The target was a bacterial TIGR00725 family protein.

Target sequence: MYIAVVGSGDPDEKNEKIAYELGALIAKKGAILLCGGLGGVMDAAAKGATDAGGTSVGILPGNNRAGSSPHLSFALSTGLGEARNTVIVKSADVVIAVGGEYGTLSEIAFALKTNKPVIGINAWQIFKEGHEDKSIARARDASEAIDLAVSAVTE

Starting binder sequence: MKVINMKVTKKGGKDIIYKQVKIGEGFELPDGIIVEPVSDNITEEEVKILADILKRNDYDVDIELEEVD

All structures and outcomes below were predicted by computer, and none was confirmed by experiment.

## Mutant 1

The starting binder, the first template, received the swaps Ile33 to Phe and Glu36 to Asp. Ile33 had touched target Thr78, and Glu36 target Asn64. Predicted binding was essentially unchanged, so the template was kept. Phe33 spread across target Leu76, Thr78, Leu80 and Val87, while Asp36 formed a salt bridge with target Arg65 and a backbone hydrogen bond with target Ala75. Binder Leu50 lost target Leu76, which may have offset these additions.

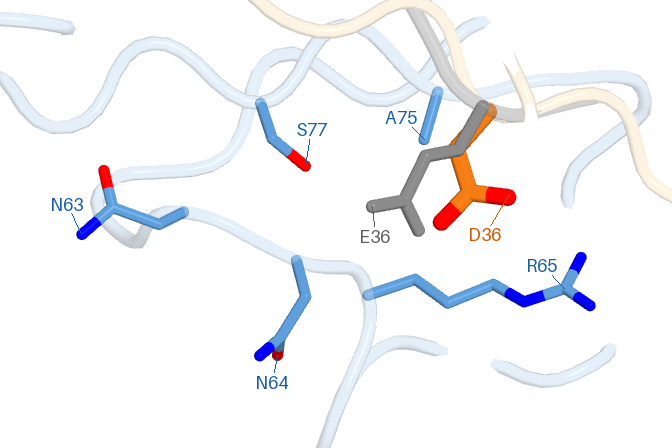
Glu36 to Asp, with the old side chain gray, the new one orange, and target residues including Asn64, Arg65 and Ala75 blue. These views use one predicted model apiece and draw its polar contacts as dashes; the text goes by what most predictions agree on, which may be fewer bonds.

## Mutant 2

Binder Ile33, beside target Thr78, was changed to Ser, and Glu36, beside target Asn64, to Lys. Neither a gain nor a loss was predicted, and the template stayed. Ser33 had no stable partner, while Lys36 bonded to target Ser77 through the main chain. The original contacts at these positions probably contributed little.

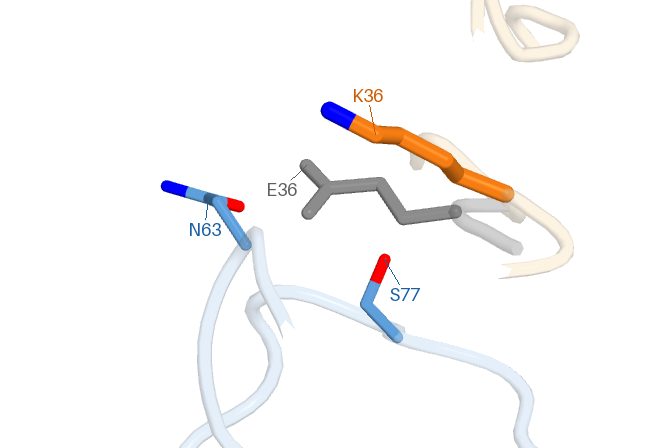
Glu36 to Lys near target Asn63 and Ser77, with the old binder overlaid on the new pose.

## Mutant 3

The binder's helix received Glu46 to Tyr and Arg56 to Phe. Glu46 had touched target Phe74; Arg56 had lain against target Tyr2 and Ser91, bonding to the Ser91 backbone and pairing with Asp93. The prediction held level, and neither swap was kept. Tyr46 and Phe56 preserved the packing, but the polar bonds disappeared and binder Leu50 left target Phe74. Added aromatic surface may have compensated.

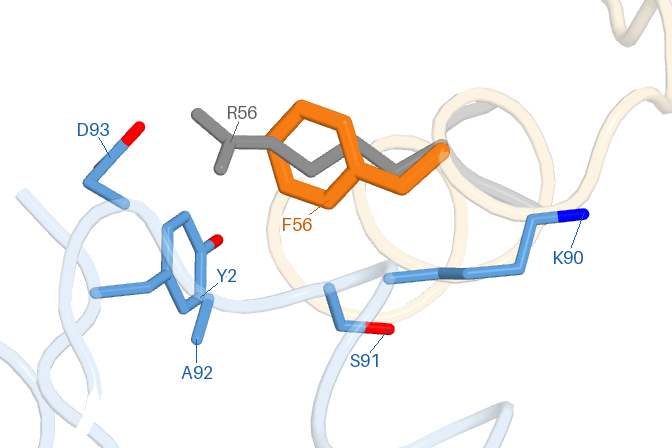
Arg56 to Phe beside target Tyr2, Ser91 and Asp93.

## Mutant 4

Lys7 to Phe, at a binder position without steady target contact, was combined with Ile33 to Phe, next to target Thr78. The pair was neutral in the prediction and was set aside. Phe7 found no partner. Phe33 added target Leu76 and Leu80, but binder Leu50 again lost Leu76, suggesting that hydrophobic contact had merely been redistributed.

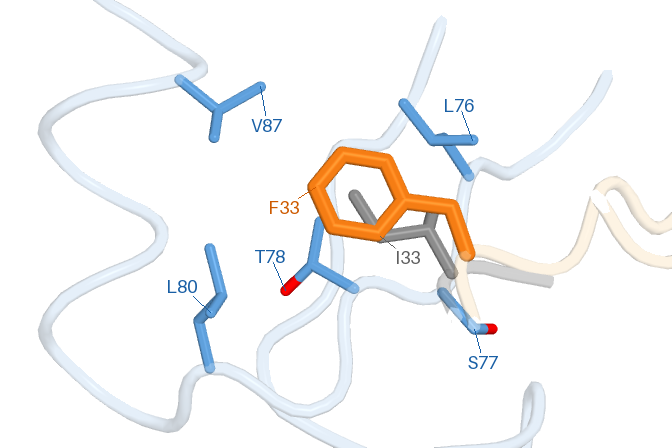
Ile33 to Phe among target Leu76, Thr78, Leu80 and Val87.

## Mutant 5

The binder swaps were Val35 to Gly and Asn57 to Met. Val35 had rested on target Leu76, while Asn57 had touched target Val87 and hydrogen-bonded to Ser91. A predicted loss followed, leaving the template in place. Gly35 only grazed target Leu76 and Ser77, and Met57 kept Val87 without the hydrogen bond. Either the missing bond or a strand loosened by glycine could have been responsible.

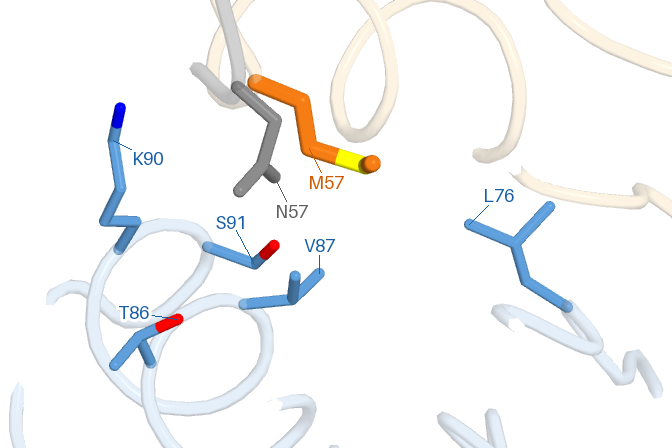
Asn57 to Met near target Val87, Lys90 and Ser91.

## Mutant 6

Val38 to Trp altered a binder loop residue lying on target Phe74, and Ile53 to Ser a helix residue lying on target Ser91. The predicted loss was large, and both swaps were dropped. The binder could not be placed reliably, so its new contacts were unknown. Crowding by tryptophan and removal of hydrophobic support from the helix were both possible causes.

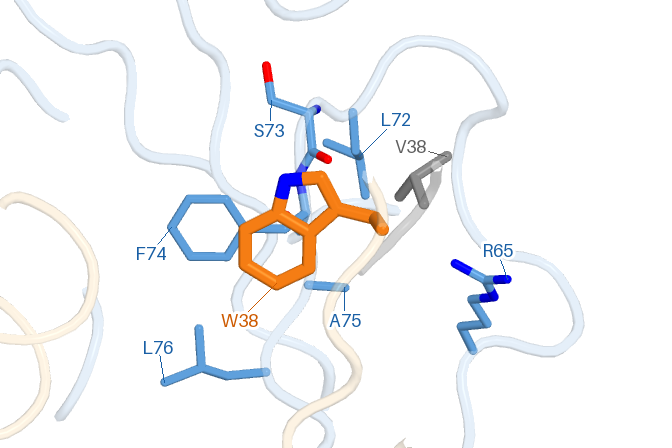
Val38 to Trp near target Arg65, Leu72 and Phe74, with the mutant overlaid on the earlier design's pose.

## Mutant 7

This binder carried Ile33 to Phe and Ile49 to Ser. Ile33 had met target Thr78, and Ile49 target Tyr2, Ile32 and Phe74. The result was a predicted gain, and the mutant became the template. Phe33 covered target Leu76, Thr78, Leu80 and Val87, while Ser49 kept Tyr2 and Ile32 but released Phe74. New hydrogen bonds joined binder Ser39 to target Ser73 and binder Glu46 to target Thr55, although binder Leu50 and Asn57 lost some packing. Since earlier Phe33 mutants were neutral, the smaller residue at 49 may have let the binder settle better, alone or together with Phe33.

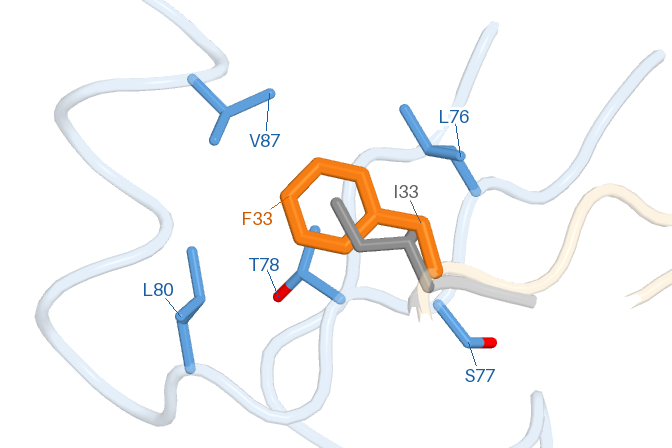
Ile33 to Phe beside target Leu76, Thr78, Leu80 and Val87.

## Mutant 8

Glu46 to Ile and Asn57 to Asp were made in the binder's helix. Glu46 had touched target Phe74 and hydrogen-bonded to Thr55, and Asn57 had bonded to target Ser91. The mutant was discarded after a large predicted loss. Ile46 lay against target Thr55, Ser73 and Phe74, whereas Asp57 only brushed target Val87 and Lys90. The vanished hydrogen bonds, or a new negative charge beside binder Asp58, may have been costly.

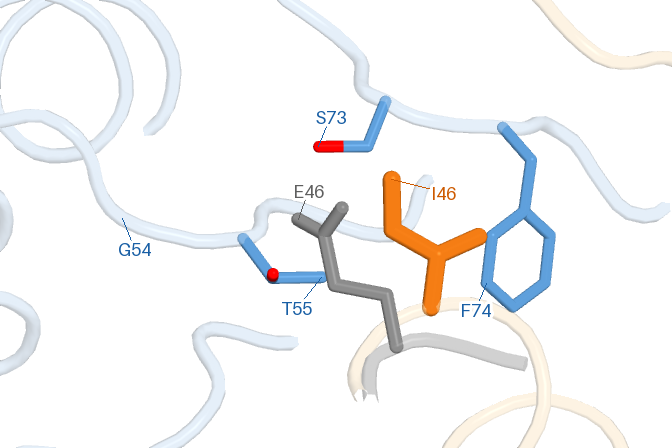
Glu46 to Ile near target Thr55, Ser73 and Phe74.

## Mutant 9

The binder received Ile42 to Asn and Leu54 to Ile. Ile42 had leaned on target Phe74, and Leu54 had skimmed target Leu76. This produced a large predicted loss, and the template stood. Asn42 still met Phe74, while Ile54 had no lasting contact; binder Val38 gained target Leu72, and binder Ser39 lost its packing against target Ser73. A polar amide may have suited the aromatic ring poorly, or the β-branched isoleucine may have disturbed the helix.

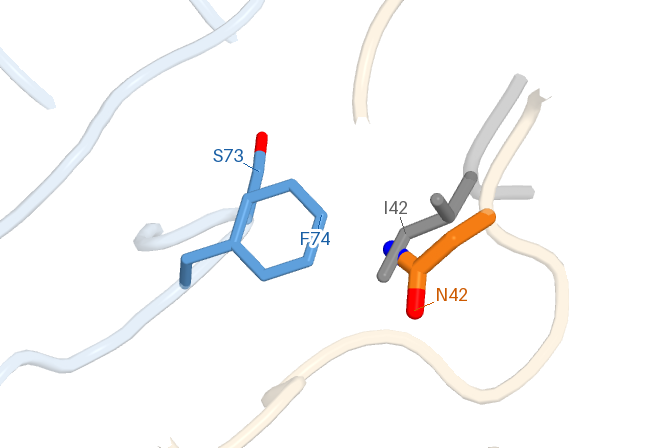
Ile42 to Asn beside target Ser73 and Phe74.

## Mutant 10

Ser39 to Leu was paired with Leu50 to Trp. Binder Ser39 had shared a backbone hydrogen bond with target Ser73, and binder Leu50 had touched target Phe74. A large loss was predicted, so neither swap advanced. Leu39 met target Leu72 and gave up the bond. Trp50 stayed on Phe74, but binder Pro37 lost that ring, suggesting that extra bulk had displaced the strand end and loop.

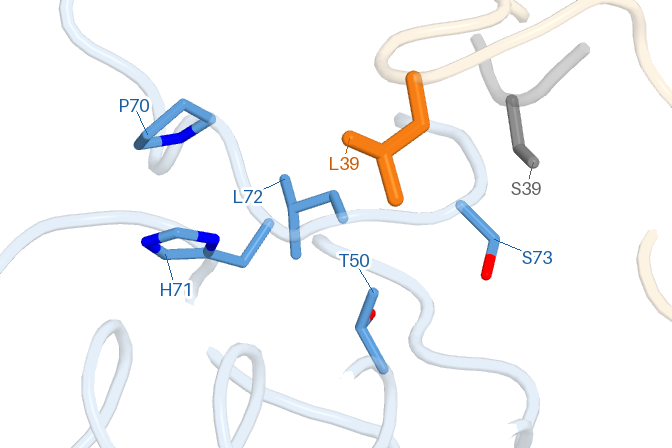
Ser39 to Leu near target Pro70, Leu72 and Ser73.

## Mutant 11

The binder swaps were Phe33 to His and Asp52 to Ile. Phe33 had covered target Leu76, Thr78, Leu80 and Val87, and Asp52 had hydrogen-bonded to target Tyr2. Together they gave a large predicted loss and were dropped. His33 bonded to the Thr78 backbone and kept Leu80 but left Leu76 and Val87; Ile52 touched Tyr2 without bonding. Reduced hydrophobic coverage, the lost tyrosine bond or both probably contributed.

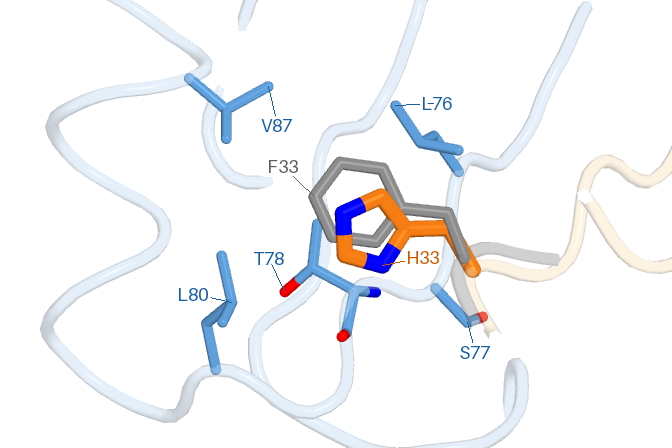
Phe33 to His among target Leu76, Thr78, Leu80 and Val87.

## Mutant 12

Thr9 to Ser was combined with Glu46 to Ser. Binder Thr9 had lacked a steady partner, while Glu46 had touched target Phe74 and bonded to Thr55. A large predicted gain made this mutant the template. Ser9 stayed out of contact, and Ser46 kept both neighbors without the hydrogen bond. Binder Val38 now reached target Leu72 and Ser73. A shorter side chain at 46 plausibly let the loop approach, although the swaps were not tested separately.

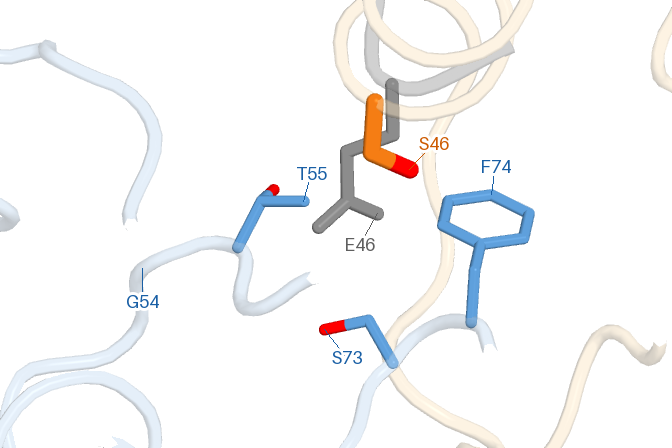
Glu46 to Ser near target Thr55, Ser73 and Phe74.

## Mutant 13

The binder received Gln20 to Arg and Glu36 to Asp. Gln20 had no stable contact, whereas Glu36 in this template had a salt bridge with target Arg65 and a backbone bond with target Ala75. Predicted binding stayed about the same, as did the choice of template. Arg20 found no partner, and binder Val38 lost target Phe74. Asp36 preserved both interactions, suggesting that either acid could serve.

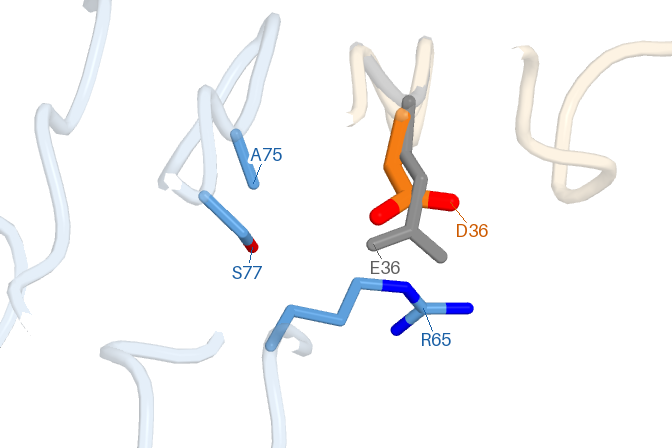
Glu36 to Asp beside target Arg65, Ala75 and Ser77.

## Mutant 14

Gly13 to Lys and Ile63 to Leu altered a binder loop and strand at positions without steady target contact. The outcome was a predicted loss, and neither swap was kept. Both new residues remained off the interface, so direct contacts did not explain it. Binder Phe33 lost target Val87, and the loop around binder Val38 shifted its contacts toward target Pro70 and Leu72, possibly through a change in the fold.

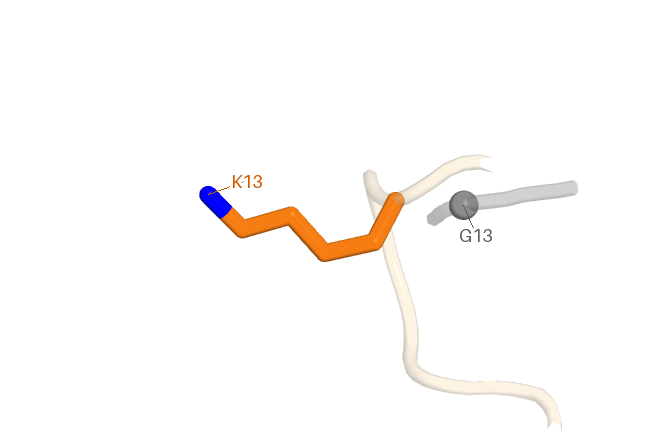
Gly13 to Lys, with the old binder overlaid on the new pose and no target residue near enough to draw.

## Mutant 15

This binder carried Leu29 to Phe and Arg56 to Lys. Leu29 had grazed target Leu76, and Arg56 had engaged target Tyr2, Ser91 and Asp93, close to the like-charged Lys116. A loss was predicted, and the template stayed. Phe29 made no steady contact, while Lys56 retained the packing, hydrogen bond and salt bridge. The contacts offered little explanation, though the larger ring may have fitted the binder's own fold poorly.

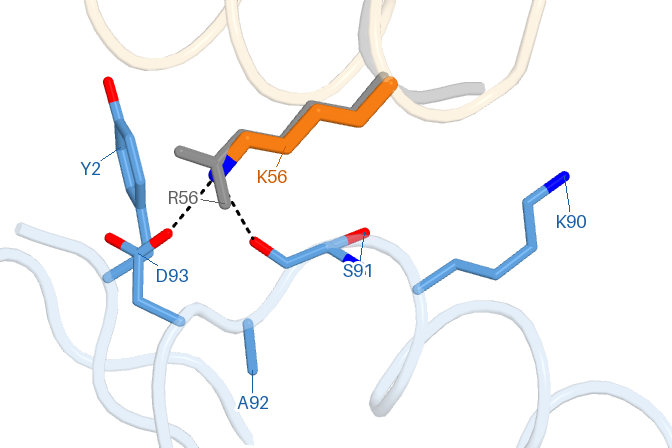
Arg56 to Lys beside target Tyr2, Ser91 and Asp93.

## Mutant 16

Leu29 to Phe was next paired with Leu50 to Tyr. These binder leucines had brushed target Leu76 and rested on target Phe74, respectively. The predicted loss was large, and the mutant was set aside. Phe29 again lacked a partner. Tyr50 kept Phe74, reached target Val57 and bonded to the target Ala75 backbone, but binder Val38 lost target Leu72. As with tryptophan, a large ring at 50 may have crowded the interface, though neither was tested alone.

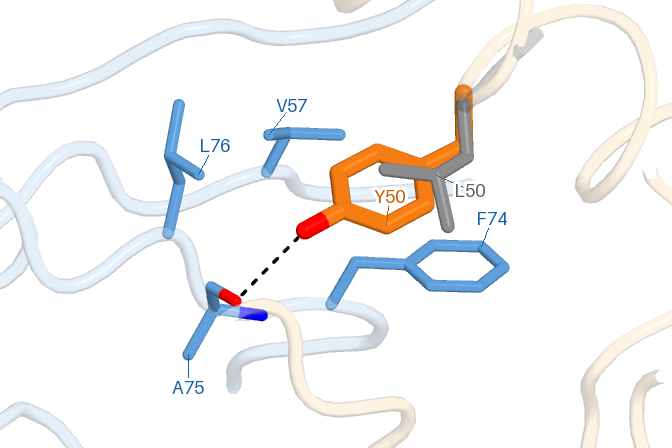
Leu50 to Tyr near target Val57, Phe74 and Ala75.

## Mutant 17

The binder swaps were Glu36 to Asp and Ser49 to Val. Glu36 had engaged target Arg65 and Ala75, and Ser49 target Tyr2 and Ile32. A large predicted loss left the template unchanged. Asp36 kept its backbone bond but lacked the salt bridge. Val49 added target Phe74, which the original isoleucine had also touched, while binder Pro37 lost that ring and binder Phe33 lost target Val87. Because Asp36 was tolerated in mutant 13, bulk at 49 seemed the likelier cause.

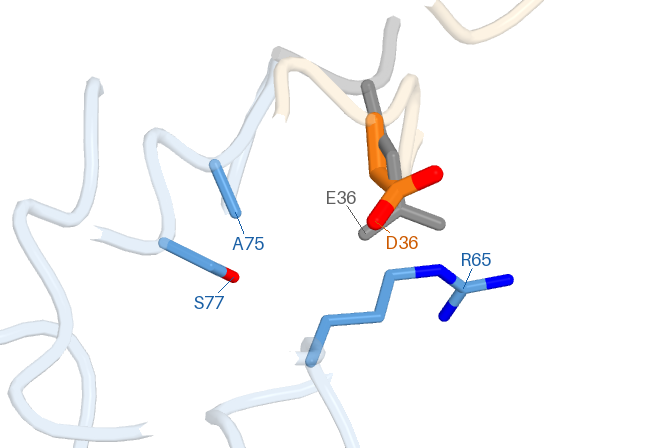
Glu36 to Asp near target Arg65, Ala75 and Ser77.

## Mutant 18

Phe33 to His was combined with Ser46 to Asp. Binder Phe33 had spanned target Leu76, Thr78, Leu80 and Val87, and Ser46 had touched target Thr55 and Phe74. The pair brought a predicted loss and was not retained. His33 again bonded to the Thr78 backbone while leaving Leu76 and Val87. Asp46 bonded to Thr55, but binder Ile53 lost target Leu34 and Val57. The new polar bonds apparently did not repay the lost hydrophobic contact.

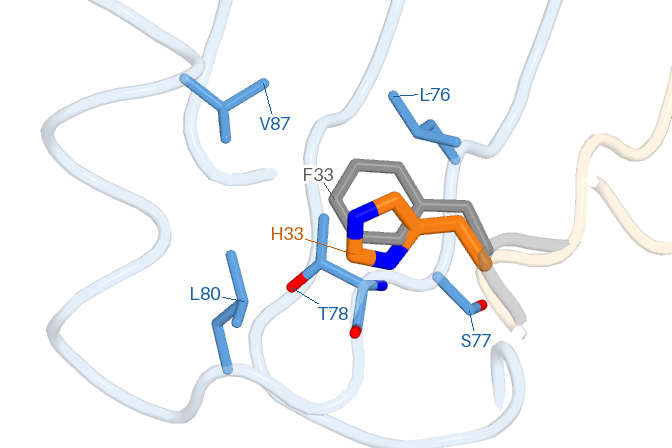
Phe33 to His beside target Leu76, Thr78, Leu80 and Val87.

## Mutant 19

Val35 to Trp and Glu36 to Tyr changed neighbors on a binder strand. Val35 had lightly touched target Ala75 and Leu76, while Glu36 had paired with target Arg65 and bonded to Ala75. Both swaps were dropped after a large predicted loss. Trp35 met target Phe74 and Leu76, and Tyr36 kept its partners without the salt bridge. Binder Val38 lost target Leu72 and Ser73, so crowding and the missing charge were both plausible causes.

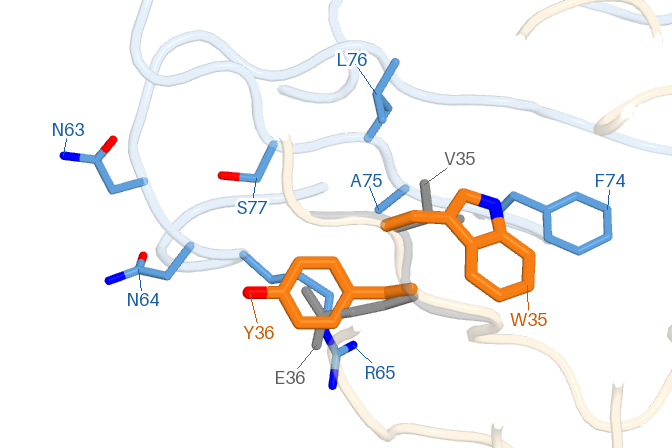
Glu36 to Tyr and Val35 to Trp near target Arg65, Phe74, Ala75 and Leu76.

## Final design and target preferences

The best design was mutant 12, which carried Thr9 to Ser, Ile33 to Phe, Glu46 to Ser and Ile49 to Ser. It showed a large predicted gain over the start and a confidently modelled interface.

Final binder sequence: MKVINMKVSKKGGKDIIYKQVKIGEGFELPDGFIVEPVSDNITEESVKSLADILKRNDYDVDIELEEVD

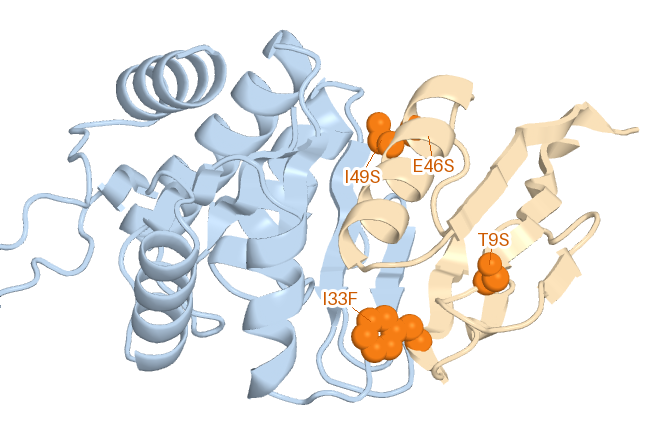
The final complex, with the target pale blue, the binder pale orange and side chains differing from the start shown as orange spheres.

The predictions favored a binder strand and loop whose backbone, at positions 34, 36, 38 and 39, paired with target Ser77, Ala75 and Ser73. Along this edge, the preferred design had Phe33 over target Leu76, Leu80 and Val87, an acid at 36 facing target Arg65, and compact Val38 and Ser39. Binder Pro37, Ile42, Val47 and Leu50 gave target Phe74 a nonpolar surround of moderate size.

On the binder's helix, the predictions favored small serines at 46 and 49, with hydrophobic Ile53 against target Tyr2, Leu34 and Val57. Polar residues completed the interface: binder Asp52 and Asn57 hydrogen-bonded to target Tyr2 and Ser91, and binder Arg56 and Asp58 formed salt bridges with target Asp93 and Lys90, respectively.

Because swaps came in pairs, preferences at single positions remained inferences. The predicted losses argued against histidine at 33, glycine or tryptophan at 35, added bulk at 29, 38, 39, 49 or 50, polar replacements at 42 or 53, and removing the hydrogen bonds at 52 or 57. Extra contact from a larger side chain often came at the expense of contacts elsewhere.